# Antibody Fv variants against an archaeal pyridoxamine 5'-phosphate oxidase N-terminal domain-containing protein

Target sequence: MVKFTPKEIKFLKANEGCRVATSADDNPHISPVTYYFEDGYFYFATDYDTKKYFNLKKNKNIAISVDIYNPGKHKGVVVQGVSTFIEKGSEFKRLYDIFYKNFAWVRAMAWKEGEAPFVKITPKKKASWGIG

Starting Fv (VH and VL, each numbered sequentially): VH: EVQLVQSGAEVKKPGSSVKVSCKASGGYSGIAILSWVRQAPGQGLEWMGAINARAGSTNYAQKFQGRVTITADESTSTAYMELSSLRSEDTAVYYCARVSVISRLFSYWGQGTLVTVSS VL: NFMLTQPHSVSESPGKTVTISCTRSSGSIGGGYVQWYQQRPGSAPTTVIYENNKRASGVPDRFSGSIDSSSNSASLTISGLKTEDEADYYCQSFDSSTRYTVFGGGTKLTVL

Modelled complex:
Amino acid sequence: MVKFTPKEIKFLKANEGCRVATSADDNPHISPVTYYFEDGYFYFATDYDTKKYFNLKKNKNIAISVDIYNPGKHKGVVVQGVSTFIEKGSEFKRLYDIFYKNFAWVRAMAWKEGEAPFVKITPKKKASWGIG
Amino acid sequence: EVQLVQSGAEVKKPGSSVKVSCKASGGYSGIAILSWVRQAPGQGLEWMGAINARAGSTNYAQKFQGRVTITADESTSTAYMELSSLRSEDTAVYYCARVSVISRLFSYWGQGTLVTVSS
Amino acid sequence: NFMLTQPHSVSESPGKTVTISCTRSSGSIGGGYVQWYQQRPGSAPTTVIYENNKRASGVPDRFSGSIDSSSNSASLTISGLKTEDEADYYCQSFDSSTRYTVFGGGTKLTVL
Repeated sequence: MVKFTPKEIKFLKANEGCRVATSADDNPHISPVTYYFEDGYFYFATDYDTKKYFNLKKNKNIAISVDIYNPGKHKGVVVQGVSTFIEKGSEFKRLYDIFYKNFAWVRAMAWKEGEAPFVKITPKKKASWGIG
Repeated sequence: EVQLVQSGAEVKKPGSSVKVSCKASGGYSGIAILSWVRQAPGQGLEWMGAINARAGSTNYAQKFQGRVTITADESTSTAYMELSSLRSEDTAVYYCARVSVISRLFSYWGQGTLVTVSS
Repeated sequence: NFMLTQPHSVSESPGKTVTISCTRSSGSIGGGYVQWYQQRPGSAPTTVIYENNKRASGVPDRFSGSIDSSSNSASLTISGLKTEDEADYYCQSFDSSTRYTVFGGGTKLTVL
């Protein structure tokens, strides 16, 4: 399992937005998502009718970038890993409760099991800069 | 890109039923949430109901409960809206639209189907 | 179980700025995302603003959206009005308790 430093963990827990990269048929795609970092894993929700869902169904390889760009103070964490879908059951309910608690937009939109999946990212490689 | 193509215009008599189809093509994973919205001549948009085919659920606006049935066929990427006991005030353009679960945005709309109810 | 109220019509001259309001009758305006659609005669609606203030692809930056908790309303603002902006505009939100979609009554924008 990829291990993150205490400073990387602090940075990842202090942020909620990232860019997610997916691909299929040599066609890359990048999109913004809200993520939740827990115990070395990243989680985000997506719609079934998105390019990232389609890509991840065909190719579970995924990358993310969490960064803050300020001139002269750019910092970030990038991760390459593999994805799994969490669509139902106790793990779905646990993640939904976490997202509901932590994100106002989840409370506003409130979806049910079967309506949209969570994606779990298991890191395989990481790099960081500007974090120490 | 998702495209939604609806069946053609229909002329119906009062008391009959109409079934409008909406076929999705292109896009990433077939039918997600598909909603039906109608617009009477010179009037605003009126939400009728929606289907989430993956969750196996439907939801109908109170006004249409008992008269509307929304179904989907995942194998053909086609949704249907059936409205029964037609009246002259049901004359409208009927739209299908693809709806994002995360934001509830009506992201793609069909071209619309005119249903005229007259004797 | 709420309504969204829009003015029936608004008009303004080319080059000026117009604001179309969308007032929520019960519960907080921030209790769901507000979307805005443009509709021209004979055509299906198209997205202008989604998630309160995000512009859809291809929409000029002279279109903007906002919400205001004190008046419990959303606003679509169009600056530098052009004659091509003449259309009907609808706001839309989602009621998570009933799971109903709610559209505003629509606003006819005339550019004179």

All structures here are modelled, so every effect on binding is a prediction and not a measurement.

## VH Y28Q

VH Y28Q, in CDR-H1, underperforms the starting design in silico. The tyrosine lies against target D49, T50, K51 and F54, whereas the glutamine variant cannot be placed reliably on the target. A flexible amide is probably a poor substitute for the broad ring. The starting Fv remains the working design.

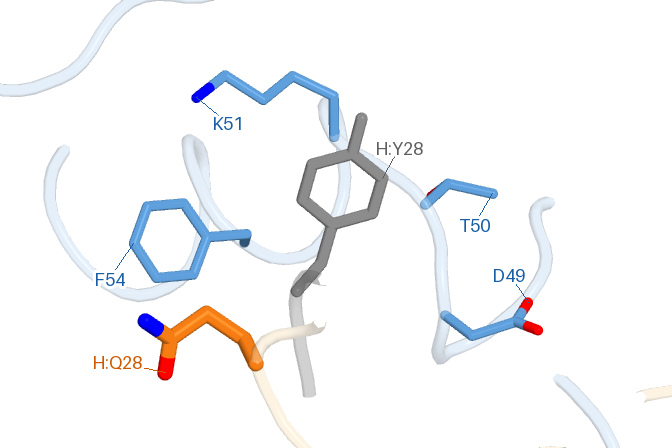
VH Y28Q laid onto the earlier design's pose, with the old side chain gray, the new one orange, and target D49, T50, K51 and F54 blue. Dashes in these pictures mark polar contacts in a single prediction; the text follows the consensus of the predictions, so the two can differ.

## VH Y28Q and VH R54M

Pairing VH Y28Q with VH R54M in CDR-H2 is strongly disfavored by the calculation. The mutations remove both the ring and an arginine that rests on target Y48, and no dependable binding mode emerges. The drop exceeds that of VH Y28Q alone, suggesting that methionine adds a cost of its own.

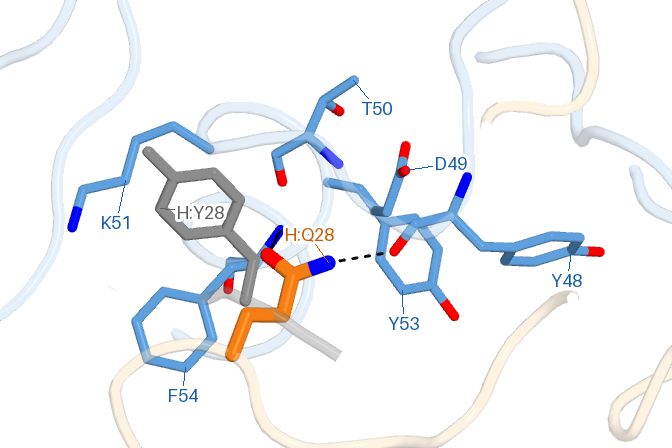
VH Y28Q with target Y48, D49, T50, K51, Y53 and F54.

## VH Y28T and VH A32L

With VH Y28T and VH A32L, both in CDR-H1, the modelled interaction gets weaker. Both original residues touch target D49, and the variant's placement is uncertain. Threonine may cover too little surface, or leucine may crowd the aspartate, but the effects cannot be separated.

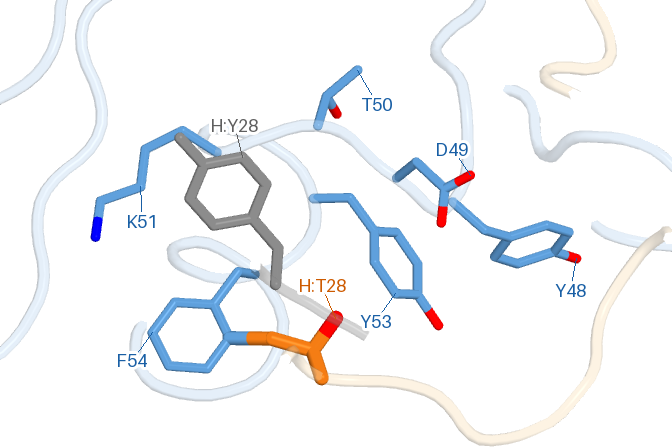
VH Y28T with target Y48, D49, T50, K51, Y53 and F54.

## VH V101W and VL G31A

The combination of VH V101W in CDR-H3 and VL G31A in CDR-L1 underperforms badly in silico. The valine fits against target W111, E115 and A116 while its backbone hydrogen-bonds to D47; the glycine only grazes target A108. The variant yields no trustworthy complex. An indole too large for the valine's space is a plausible cause, though the alanine may contribute.

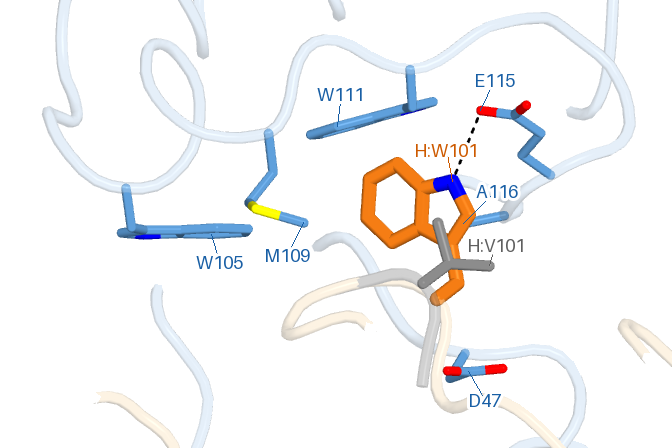
VH V101W with target D47, W105, M109, W111, E115 and A116.

## VL F94I

VL F94I, in CDR-L3, makes the modelled interaction much weaker. The phenylalanine only brushes target M109, and the isoleucine variant has no reliable orientation. So light a contact does not explain the loss; the ring may support the neighboring binder loops.

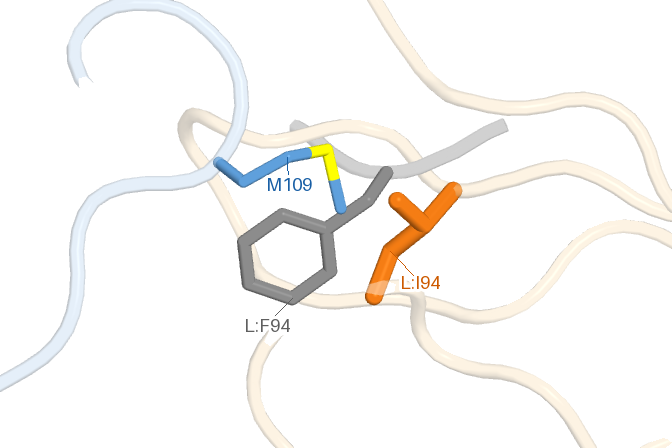
VL F94I with target M109.

## VH S29T and VL R99H

The calculation strongly disfavors VH S29T in CDR-H1 together with VL R99H in CDR-L3. The serine has no persistent target contact, but the arginine forms a salt bridge with target E115, hydrogen-bonds to the A110 backbone and lies along K112. The new contacts cannot be read with confidence. Histidine, shorter and mostly neutral, is the likelier cause, although it is not tested alone.

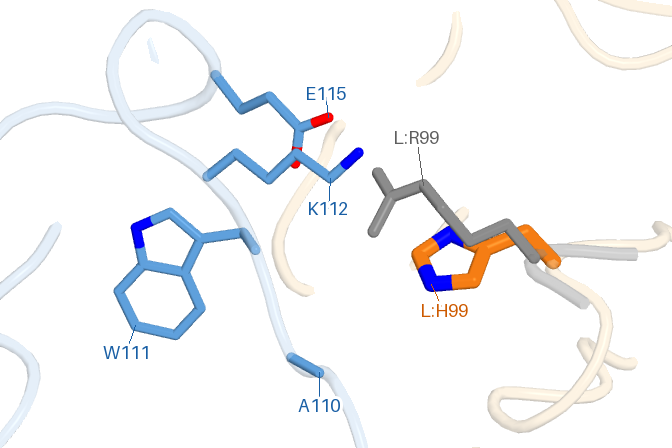
VL R99H with target A110, W111, K112 and E115.

## VL R99E

VL R99E underperforms in silico by a wide margin. The arginine sits near the like charge of target K112, which a glutamate could in principle attract, yet the variant finds no convincing placement. Glutamate would repel target E115 and cannot donate the hydrogen bond to A110, and these partners appear to matter more. The working design is still the starting Fv.

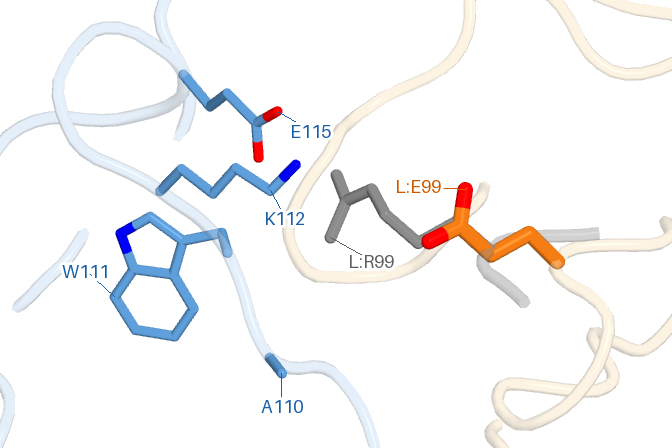
VL R99E with target A110, W111, K112 and E115.

## VH I102L

VH I102L, in CDR-H3, is favored by the calculation and enters the working design. Both isomers nestle among target A45, T46, D47, W105 and W111, with a backbone hydrogen bond to D47. The unchanged partners do not explain the gain, though leucine's branching may fit this largely hydrophobic pocket differently.

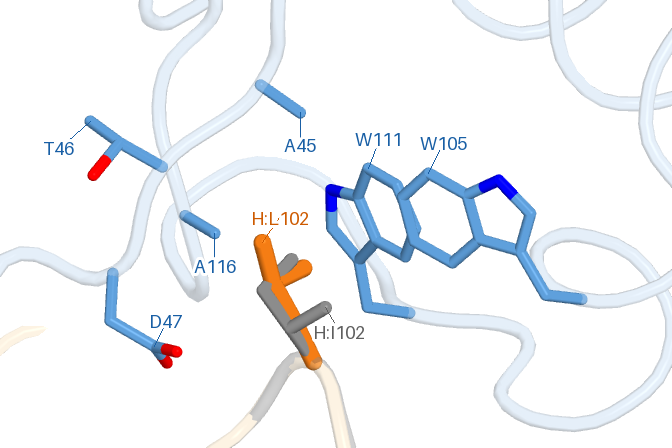
VH I102L with target A45, T46, D47, W105, W111 and A116.

## VH N52A

The modelled interaction gets stronger with VH N52A in CDR-H2, and the mutation is carried forward. The asparagine skims target G114 and E115, while alanine keeps only a light touch on E115. No contact is gained, so the benefit may come from removing an amide that sheds water for little return.

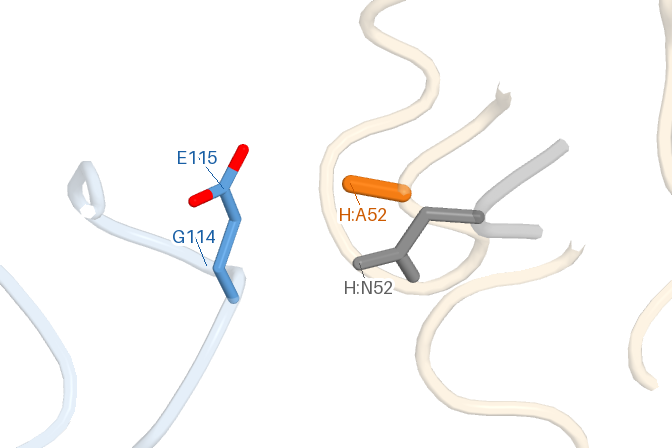
VH N52A with target G114 and E115.

## VH R54K

VH R54K leaves the modelled interaction about unchanged and is not adopted. Lysine rests on target Y48 as arginine does, suggesting that either long, positive side chain serves. Elsewhere, VH R104 gains a hydrogen bond to the target A110 backbone, while VH L102 loses its packing and backbone hydrogen bond with target D47. These shifts may offset each other.

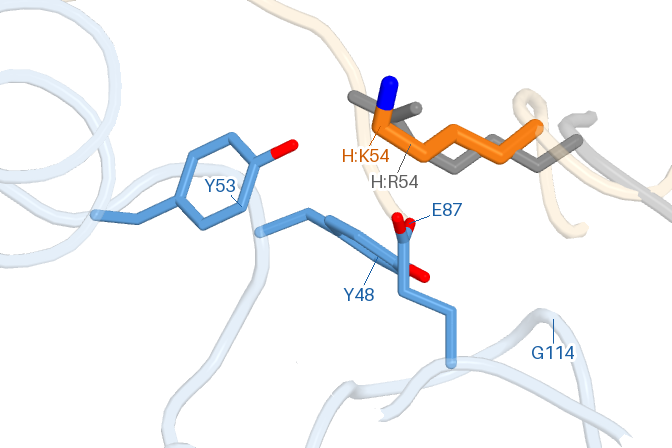
VH R54K with target Y48, Y53, E87 and G114.

## VL G32L and VL S96A

A variant with VL G32L in CDR-L1 and VL S96A in CDR-L3 outperforms the working design in silico, and both mutations are kept. The glycine lightly touches target A108 and M109, whereas leucine makes no lasting target contact. The serine grazes target R107, A108 and A110, and alanine settles more firmly onto A108. That small nonpolar contact could explain the gain, but neither mutation is tested separately.

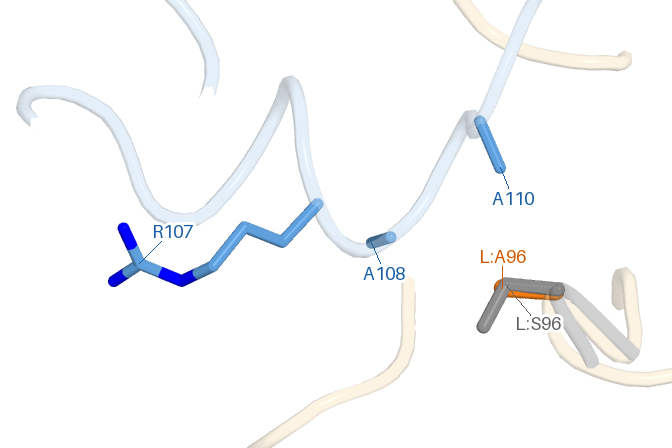
VL S96A with target R107, A108 and A110.

## VL R99F

With VL R99F, the modelled interaction gets far weaker, so arginine stays. Phenylalanine touches target E115 but gives up the salt bridge, the hydrogen bond to A110 and the contact with K112. Nearby, VL Y33 loses target W105, and VL L32 replaces VL A96 against target A108. As with histidine and glutamate, the likely deficit is arginine's combination of reach, positive charge and hydrogen bonding.

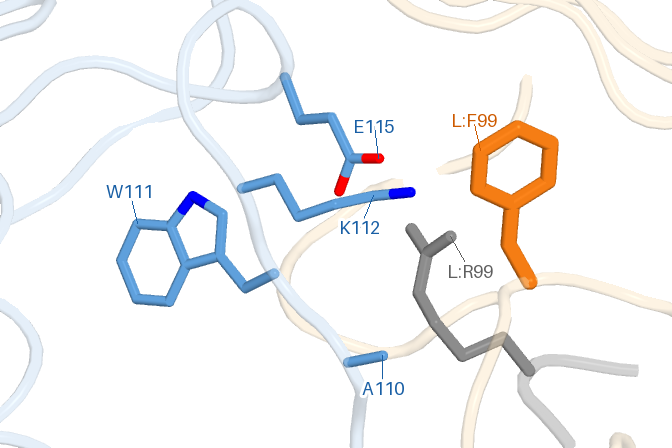
VL R99F with target A110, W111, K112 and E115.

## VH R54N

VH R54N is disfavored by the calculation and set aside. In this comparison, the arginine rests on target Y48 and also makes a hydrogen bond to Y53 and a salt bridge with E87. Asparagine retains only Y48, while VH A32 gains contact with target D49. The arginine's polar contacts vary between models, but a need for length and positive charge would fit the lysine and methionine variants too.

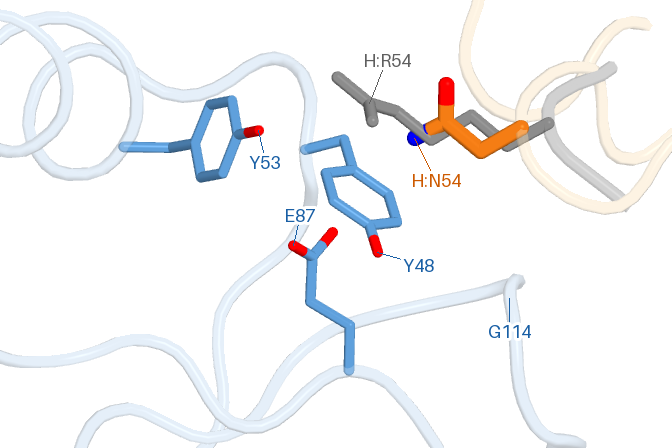
VH R54N with target Y48, Y53, E87 and G114.

## VH L102I

The reversion VH L102I performs about as well as the working design in silico, and leucine is retained. Isoleucine keeps target T46, W105 and W111 but loses A45 and D47. In possible compensation, the VH A32 backbone hydrogen-bonds to target D49, and VH R98 forms a salt bridge with target D47. Leucine's earlier advantage may therefore depend on the surrounding sequence.

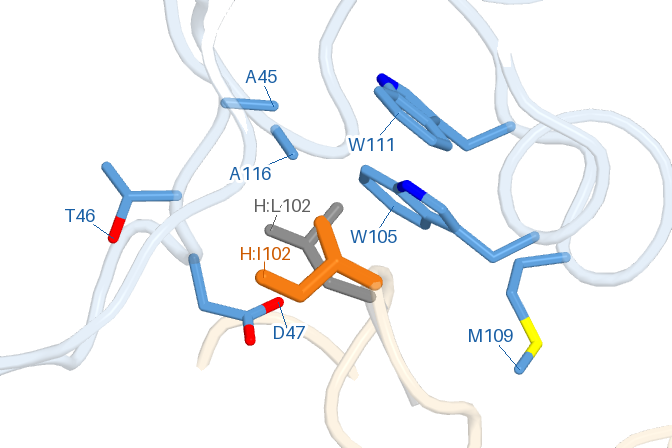
VH L102I with target A45, T46, D47, W105, M109, W111 and A116.

## VH I33F and VH A52N

Together, VH I33F in CDR-H1 and VH A52N in CDR-H2 underperform in silico, and neither is kept. Both positions contact target E115 before and after. Asparagine adds a hydrogen bond to the target G114 backbone, but VH A55 loses its contact with that glycine. The result agrees with the earlier preference for alanine at VH 52, although phenylalanine's share is unknown.

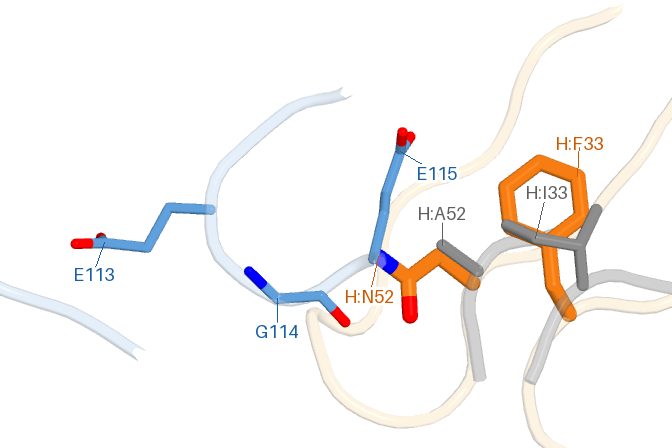
VH A52N and VH I33F with target E113, G114 and E115.

## VH I33Y

The calculation favors VH I33Y, which joins the working design. Tyrosine lies against target E115 just as isoleucine does, so the contacts alone do not explain the improvement. A broad ring with a polar tip may suit this charged surface, though no new hydrogen bond appears.

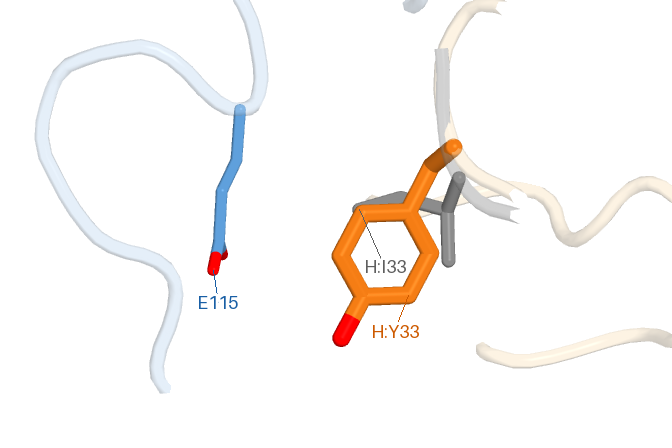
VH I33Y with target E115.

## The final design

The best design overall carries VH I33Y, VH N52A, VH I102L, VL G32L and VL S96A, and it far outperforms the starting Fv in silico, with a confidently modelled interface.

Final sequence: VH: EVQLVQSGAEVKKPGSSVKVSCKASGGYSGIAYLSWVRQAPGQGLEWMGAIAARAGSTNYAQKFQGRVTITADESTSTAYMELSSLRSEDTAVYYCARVSVLSRLFSYWGQGTLVTVSS VL: NFMLTQPHSVSESPGKTVTISCTRSSGSIGGLYVQWYQQRPGSAPTTVIYENNKRASGVPDRFSGSIDSSSNSASLTISGLKTEDEADYYCQSFDASTRYTVFGGGTKLTVL

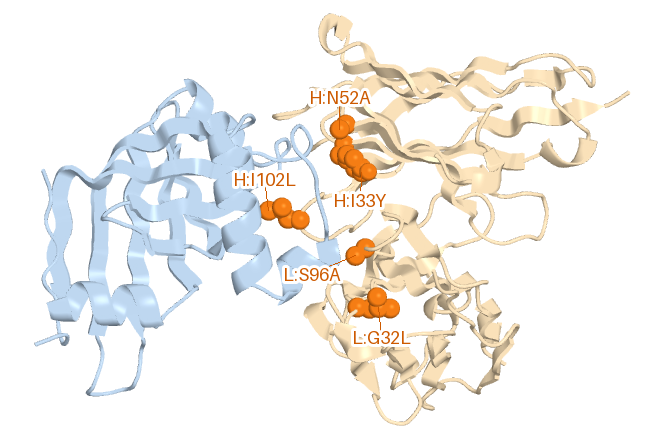
The whole final complex, with the target pale blue, the binder pale orange, and side chains that differ from the start as orange spheres.

## What this target wants from a binder

The predictions favor a CDR-H3 with aliphatic side chains against the target's tryptophans: valine at VH 101 by W111, and leucine or isoleucine at VH 102 by W105 and W111. Around this core, the target's acids take polar or positive partners. VH S100 meets D47, VH R98 meets D49, and VH R104 and VL R99 meet E115. Of these, only VL R99 is varied, and every variant replacing it is strongly disfavored.

Farther out, the models prefer aromatic rings at VH 28 and VL 94, tyrosine at VH 33, a long positive side chain at VH 54 and alanine at VH 52. Alanine at VL 96 is favored in combination with leucine at VL 32.

The predictions argue against removing the positive charge at VL 99 or VH 54, losing the rings at VH 28 or VL 94, and restoring asparagine at VH 52. A bulky residue at VH 101 is also suspect, though that evidence comes from a paired mutation.